# Fitting a helical minibinder to an Mrr domain protein

How does a small protein cover an oily patch that has charged side chains and exposed backbone along its edges? Nonpolar groups gain from being buried, but polar groups shut away from water need new partners. That was the problem posed by this site on a restriction endonuclease type IV Mrr domain-containing protein from an unclassified Caldivirga.

The target sequence, possibly one domain of the protein: MNVIDALLKLKVNLCDNERCVQRYLASLLGADVNVIINGYEVDVYGVGLAIEVKVNPRPYDGVGQAIALKRVLGISNVWLIHVFLRGYVNLSKHCGDLNLMLKGLDINYAVVSNDGLCLNGVLLK

The starting binder, with 66 residues: MQDLLDELIELMESLDLDPDMSERAYGLYEIAKDYYEKGKYKYARAVADTLREMLMEEKKKQEKKQ

The predicted pose of the binder on its target:
Amino acid sequence: MNVIDALLKLKVNLCDNERCVQRYLASLLGADVNVIINGYEVDVYGVGLAIEVKVNPRPYDGVGQAIALKRVLGISNVWLIHVFLRGYVNLSKHCGDLNLMLKGLDINYAVVSNDGLCLNGVLLK
Amino acid sequence: MQDLLDELIELMESLDLDPDMSERAYGLYEIAKDYYEKGKYKYARAVADTLREMLMEEKKKQEKKQ
């Protein structure tokens, strides 16, 4: 199962913390959770895949971690995933400027809430 | 690390960056600075080095056009 398919299936209301989201996503992907590689923590780790997960984040939370996974560890498929567990989230507003920055760095960006999913600047649900 | 952040500002000011690239560059600068202020030095350096590489590529492009 690829990351896009996993995000479409992810039900954030089944989790109440960041560790839960990491384990749920890793289970959907058949990936490892919370591994350390060369001194860097990787939230979700698979073959050529690293995912940084931030729950209820500030707008730029996790960018530095994602950049390190991509540029320092050299992992080919890197995701930053912002997850909002509770409350209303205006996904069209949250999908904007950070996606432009991360696309230029070849890092995939998603925003997930109970209300929907935005992937790489595209609102999917 | 402050020296690298100062270098980045000088480099950004020396280049003719279009609005989209300028927004991305200053965004990365602010992110690197935020990690640095929080003591997360390895992430601050990774972001700053990435920004530096991006700006040096743009500098080479602009030098070839003149």
């Amino acid at each position: 199962m690829n990351v896009i398919d996993a995000l479409l299936k992810l039900k954030v209301n089944l989790c109440d913390n960041e560790r839960c989201v990491q384990r749920y996503l890793a289970s959907l992907l058949g990936a490892d959770v919370n591994v350390i590689i060369n001194g860097y923590e990787v939230d979700v780790y698979g073959v050529g895949l690293a995912i940084e997960v931030k729950v209820n984040p500030r707008p730029y939370d996790g960018v530095g971690q994602a950049i390190a996974l991509k540029r320092v560890l050299g992992i080919s498929n890197v995701w930053l995933i912002h997850v909002f567990l509770r409350g209303y989230v205006n996904l069209s507003k949250h999908c904007g400027d950070l996606n432009l920055m991360l696309k230029g760095l070849d890092i995939n960006y998603a925003v997930v809430s109970n209300d929907g999913l935005c992937l790489n600047g595209v609102l999917l649900k | 690390m402050q020296d690298l952040l100062d270098e980045l500002i000088e480099l950004m000011e020396s280049l003719d960056l279009d609005p989209d690239m300028s927004e991305r560059a200053y965004g990365l600068y602010e992110i690197a600075k935020d990690y640095y202020e929080k003591g997360k030095y390895k992430y601050a350096r990774a972001v700053a080095d990435t920004l530096r590489e991006m700006l040096m590529e743009e500098k080479k492009k602009q030098e070839k056009k003149q």

All structures and binding effects here were computed, and none has been tested experimentally. Each design was compared with the template, meaning the best binder up to that point. Mutated positions always belong to the binder.

## Design 1: Positions 23 and 43

The first mutations were E to H at position 23 and Y to L at position 43. E23, on helix 2, sat near the target's similarly charged D97, while Y43, on helix 3, lay against target Y40, G64, Q65 and A68.

After these mutations, the binder was predicted to bind far more loosely. It had no reliable placement on the target, leaving no contacts to explain the loss or assign it to either mutation.

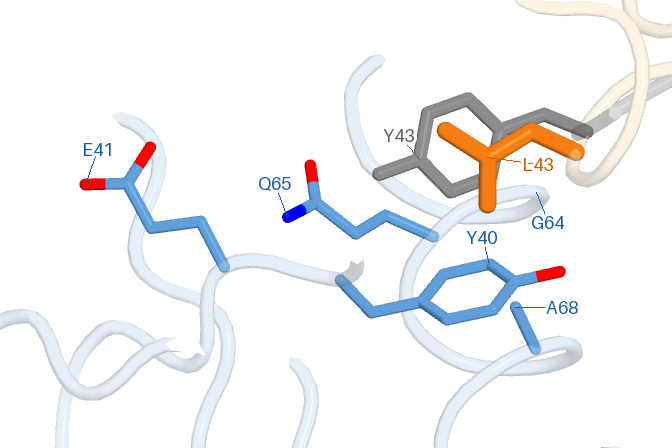
Y to L at position 43 near target Y40, G64, Q65 and A68, with the old side chain in gray, the new one in orange and target residues in blue. Dashes in these pictures mark polar contacts in a single prediction; the discussion ignores those that don't recur across predictions.

## Design 2: Positions 31 and 35

Helix 2 received I to L at position 31 and Y to L at position 35. I31 touched target Y60, V63 and M101. Y35 rested on target G64 and Q65, hydrogen bonding to the G64 backbone and to Q65.

The predicted effect was unfavorable. L31 kept only V63, and L35, which has no polar side-chain group, merely grazed G64. Either loss could have mattered.

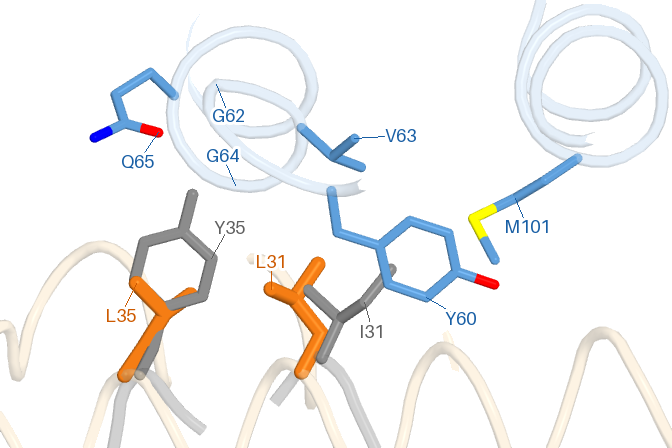
I to L at position 31 and Y to L at position 35, near target Y60, V63, G64, Q65 and M101.

## Design 3: Positions 43 and 46

Next came Y to H at position 43 and A to S at position 46. Both original residues touched target A68, with Y43 also spanning Y40, G64 and Q65.

The pair was computed to be strongly unfavorable for binding, and no dependable complex emerged. Putting more polar groups against a nonpolar spot may have been costly, though there were no contacts to confirm it.

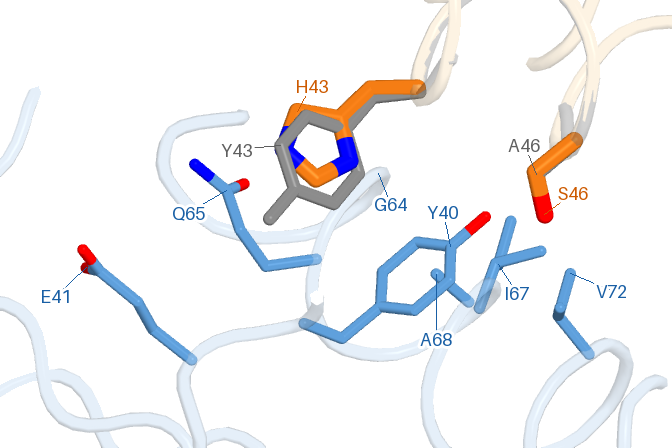
Y to H at position 43 and A to S at position 46, laid onto the earlier pose near target Y40, Q65 and A68.

## Design 4: Positions 40 and 43

This design combined K to L at position 40 with Y to K at position 43. The binder's K40, in a loop, had no lasting target contact, whereas Y43 covered the patch around target Y40 and A68.

This was predicted to be a much worse binder, again without a trustworthy modeled position. A charge may suit that patch poorly, but the loop mutation could also have contributed.

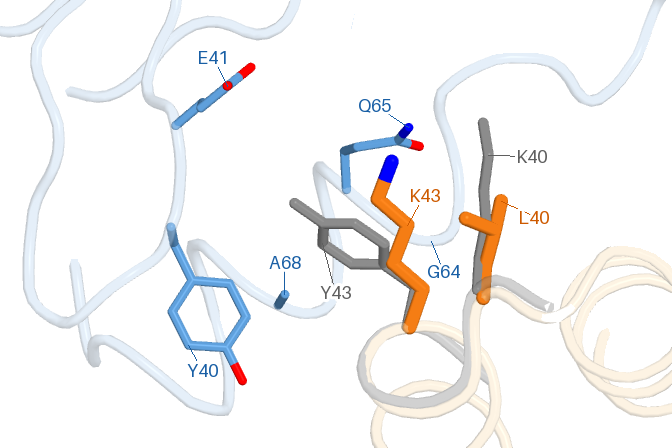
Y to K at position 43 and K to L at position 40, laid onto the earlier pose near target Y40, E41, Q65 and A68.

## Design 5: Positions 23 and 24

Here the mutations were E to M at position 23 and R to Q at position 24. E23 lay near the target's acidic D97, and R24 leaned on target L100 and M101.

The predicted interaction benefited greatly, and this became the template. M23 settled against L100, while Q24 kept the M101 contact and hydrogen bonded to the backbone of target M101 and K103. Helix 3 adjusted too: V47 met target G64, T50 moved from L105 to I67, and M54 reached L105. Relief of charge repulsion and new backbone bonds plausibly both helped, though their shares were unknown.

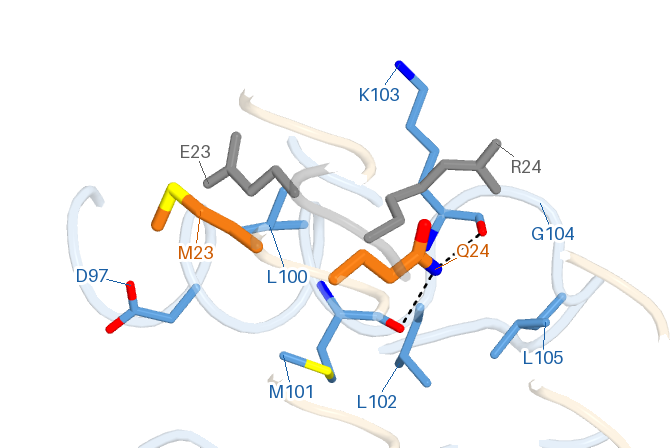
R to Q at position 24 and E to M at position 23, near target D97, L100, M101 and K103.

## Design 6: Positions 47 and 53

Helix 3 received V to L at position 47 and E to Q at position 53. V47 sat against target G64, and E53 formed a salt bridge with target R71.

With these introduced, the computed verdict was a large impairment. L47 reached both G64 and I67, Q53 offered R71 only a neutral hydrogen bond, and binder D20 lost target L100. Glycine lets a neighboring helix approach closely, so leucine may have crowded it. Losing the negative charge was another possible cause.

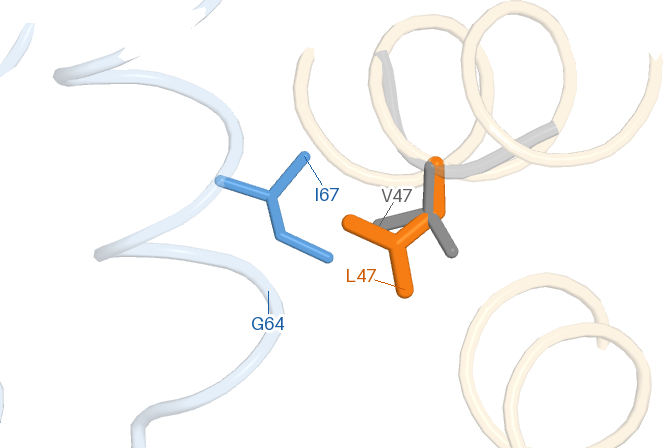
V to L at position 47, beside target G64 and I67.

## Design 7: Positions 53 and 64

The mutations were E to D at position 53 and K to A at position 64. E53 paired with target R71, while the binder's K64 made no regular contact.

Afterward, the binder was expected to bind about as before, and the template stayed. D53 preserved the salt bridge and A64 remained off the interface, suggesting that a shorter acid could serve.

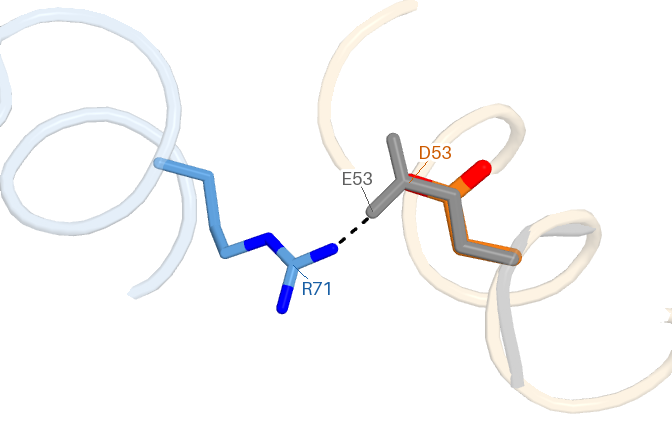
E to D at position 53, beside target R71.

## Design 8: Positions 28 and 53

This design paired L to I at position 28 with E to L at position 53. L28, on helix 2, touched target M101, and E53 held the salt bridge to R71.

The modeled effect was strongly unfavorable. I28 only brushed target M101 and L105, and L53 scarcely met R71. Binder I31 also lost M101, and K42 lost its hydrogen bond to the target's G39 backbone. Poorer coverage of M101 and the missing acid were both plausible causes.

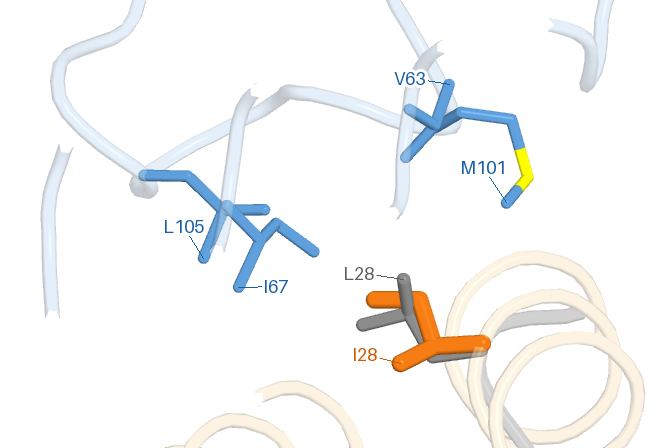
L to I at position 28, near target V63, I67, M101 and L105.

## Design 9: Positions 28 and 42

Two tyrosines went in: L to Y at position 28 and K to Y at position 42. L28 contacted target M101, while K42, on helix 3, lay along target Y40 and bonded to the G39 backbone.

The pair was predicted to be very unfavorable for binding. Y28 reached target I67, M101 and L105 and even hydrogen bonded to the M101 backbone. However, Y42 kept only Y40, binder I31 lost M101, and M54 lost L105. The larger ring at 28 may have gained contacts at its neighbors' expense.

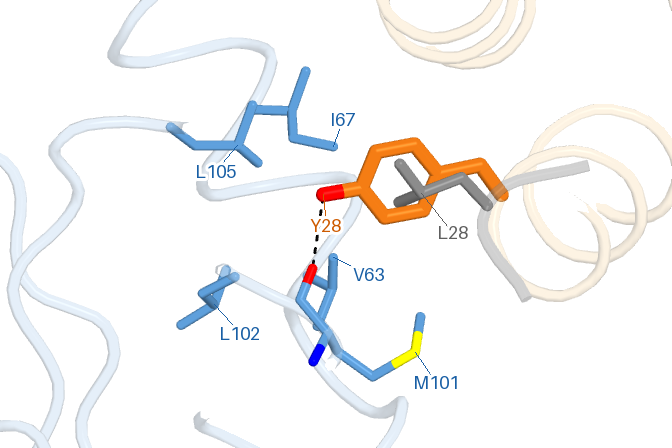
L to Y at position 28, near target I67, M101 and L105.

## Design 10: Positions 31 and 47

Next were I to L at position 31 and V to S at position 47. I31 bridged target V63 and M101, and V47 rested against G64.

The result was computed to be a far weaker binder. L31 again missed M101, and S47 hardly reached target G64 or I67. Isoleucine's branching and valine's compact, nonpolar shape may each have fitted better.

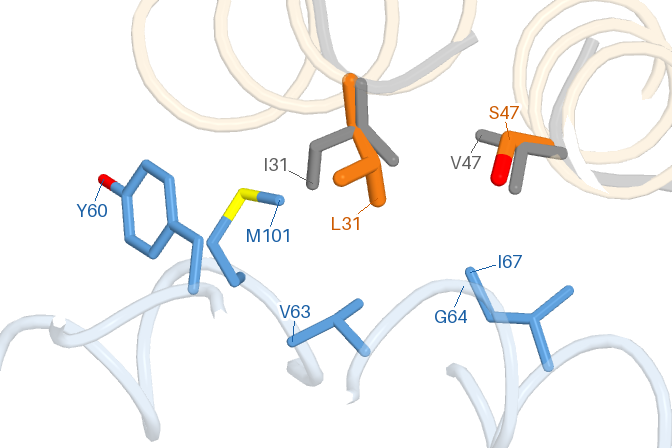
I to L at position 31 and V to S at position 47, near target V63, G64, I67 and M101.

## Design 11: Positions 31 and 35

This design carried I to M at position 31 and Y to W at position 35. I31 touched target V63 and M101, while Y35 sat on G64 and bonded to Q65.

The modeled interaction suffered badly. M31 retained only V63, W35 covered G64 and Q65 without the hydrogen bond, and binder K42 lost its bond to G39. Every replacement of I31 had given up M101, a possible common cause, although tryptophan's bulk could also have hurt.

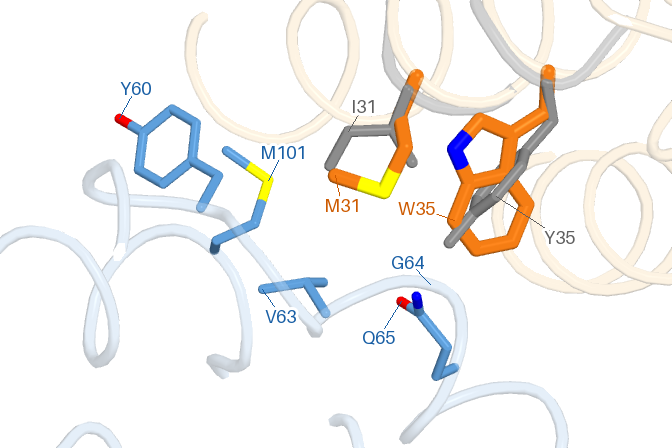
I to M at position 31 and Y to W at position 35, near target V63, G64, Q65 and M101.

## Design 12: Positions 12 and 54

The mutations were M to I at position 12 and M to I at position 54. M12, on helix 1, was off the interface, and M54, on helix 3, touched target L105.

With both in place, the predicted verdict was essentially no change. I12 stayed clear, I54 kept L105, and binder T50 picked up target R71 and L105. Either nonpolar residue seemed adequate at 54, and the template was retained.

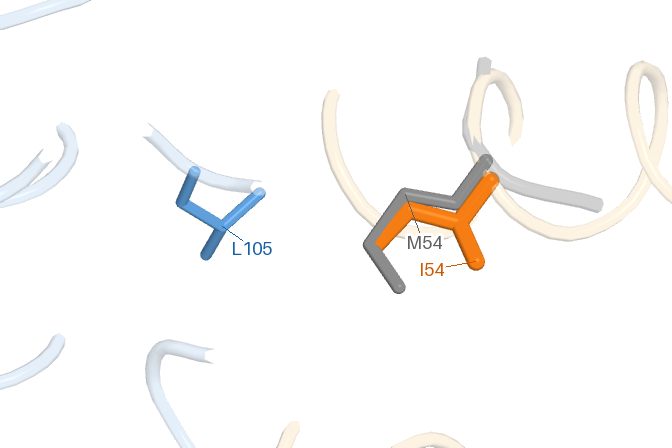
M to I at position 54, beside target L105.

## Design 13: Positions 35 and 53

Here Y to H at position 35 accompanied E to D at position 53. Y35 contacted target G64 and bonded to Q65, and E53 paired with R71.

After these mutations, the binder was predicted to bind tighter, and it became the template. Yet H35 only skimmed G64 and Q65, and D53 hardly touched R71, so the contacts did not explain the gain. D53 had appeared in the neutral design 7, which hinted at a role for H35 without isolating it.

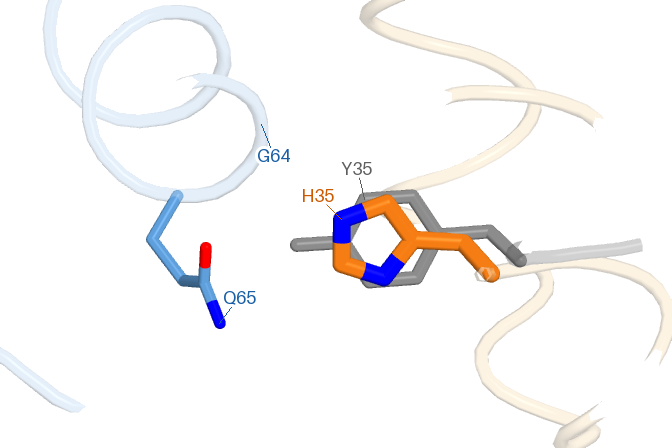
Y to H at position 35, near target G64 and Q65.

## Design 14: Positions 49 and 54

Helix 3 received D to L at position 49 and M to I at position 54. Neither old residue consistently touched the target in this template.

The computed effect was negligible, so neither was kept. I54 reached target L105 and L49 stayed out of contact, suggesting that extra coverage at this edge added little.

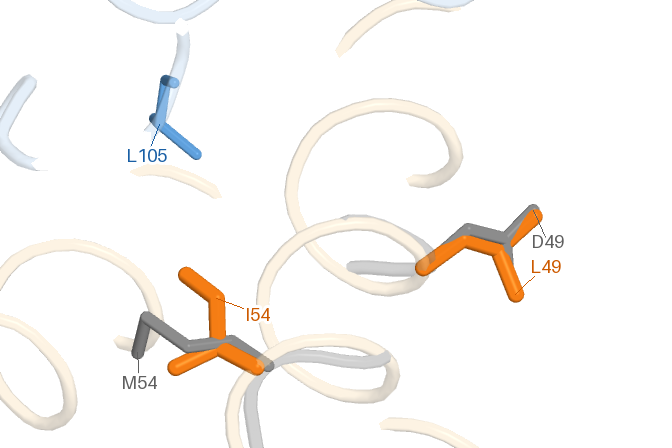
M to I at position 54 and D to L at position 49, with target L105.

## Design 15: Positions 23 and 53

This design combined M to A at position 23 with D to E at position 53. M23 lay against target L100, and D53 just reached R71.

The pair was predicted to be neutral for binding and was not carried forward. A23 grazed target L100 and M101, binder D20 lost L100, and E53 restored the salt bridge. These changes may have offset each other, or each may have mattered little.

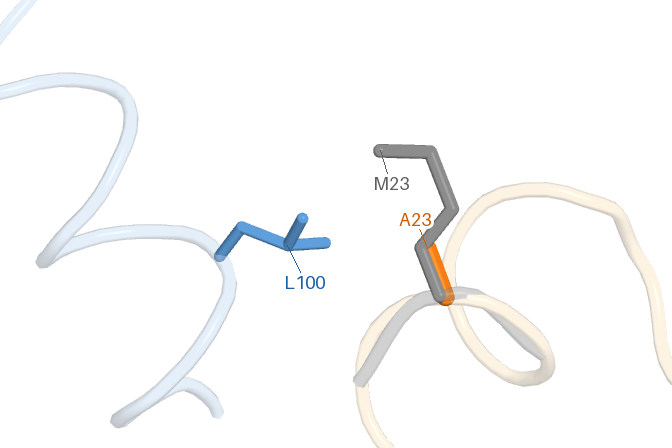
M to A at position 23, beside target L100.

## Design 16: Positions 23 and 43

The mutations were M to A at position 23 and Y to L at position 43. M23 touched target L100, while Y43 covered Y40, Q65 and A68.

This was modeled as a neutral change, and the template stood. A23 made only glancing contact, binder Q24 picked up L100, and L43 kept Y40 and Q65. Leucine was thus tolerated here, unlike in design 1. The earlier loss may have reflected H23, or a starting interface less able to spare the ring.

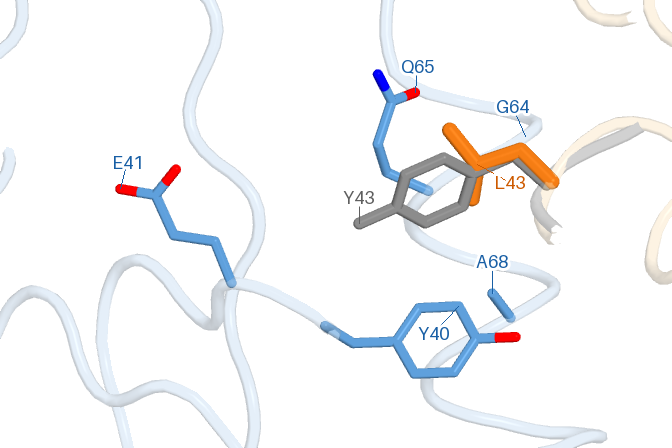
Y to L at position 43, near target Y40, G64, Q65 and A68.

## Design 17: Positions 9 and 45

Next came I to R at position 9, on helix 1, and R to L at position 45, on helix 3. Neither old residue had a persistent target contact.

The predicted interaction suffered. Neither new residue engaged the target either, so contacts offered no explanation. One possibility was a disturbance of the binder's own fold.

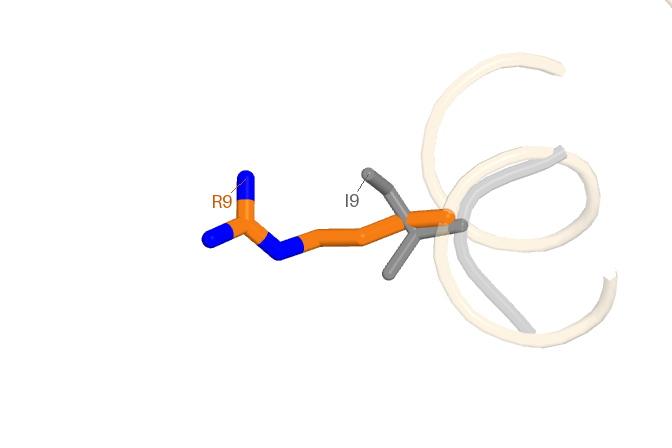
I to R at position 9, with no target residue close enough to be drawn.

## Design 18: Positions 5 and 49

This design paired L to F at position 5, on helix 1, with D to L at position 49. Both original residues were off the interface.

With these introduced, no real change in binding was expected, and the template stayed. F5 remained out of contact, L49 leaned on target R71, and binder K38 no longer sat near the target's positive R58. Such peripheral adjustments apparently counted for little.

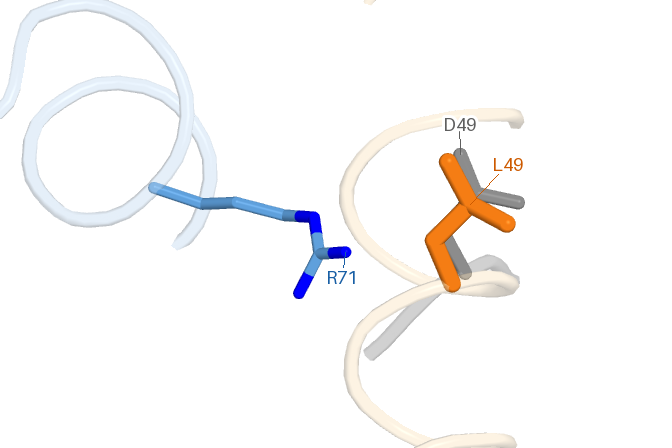
D to L at position 49, beside target R71.

## What this target wants from a binder

The best binder by prediction was design 13: MQDLLDELIELMESLDLDPDMSMQAYGLYEIAKDHYEKGKYKYARAVADTLRDMLMEEKKKQEKKQ

It carried E to M at position 23, R to Q at position 24, Y to H at position 35 and E to D at position 53. Its modeled interface was confident, and it was predicted to bind far better than the start.

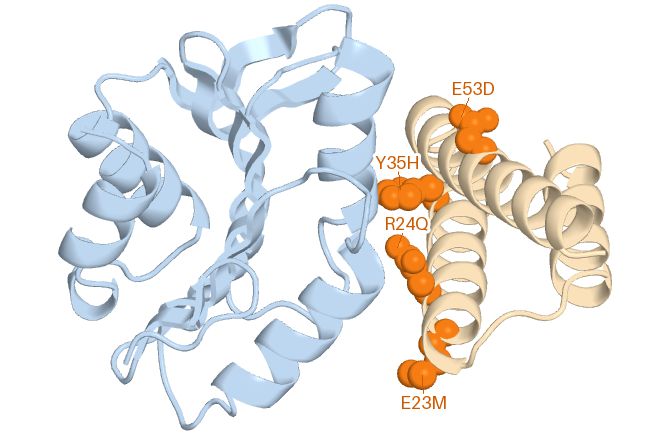
The final complex, with the target in pale blue, the binder in pale orange and side chains that differ from the start as orange spheres.

Because mutations came in pairs, preferences at single positions remain inferences. On helix 2, the predictions favored methionine or alanine at 23 beside target L100, and glutamine at 24 to bond with the backbone of target M101 and K103. They favored L28 and I31 around target M101, and histidine at 35 despite its light contact.

On helix 3, they favored K42 for the target's G39 backbone, tyrosine at 43 against target Y40 and Q65 (with leucine tolerated in the improved binder), and compact A46 and V47 against target A68 and G64. T50 covered target I67 and L105. Either acid served at 53 near target R71, even without a firm salt bridge.

The predictions argued against a negative charge beside target D97, histidine or lysine at 43, an uncharged residue at 53, and any of the tested changes in size or branching at 28, 31 and 47.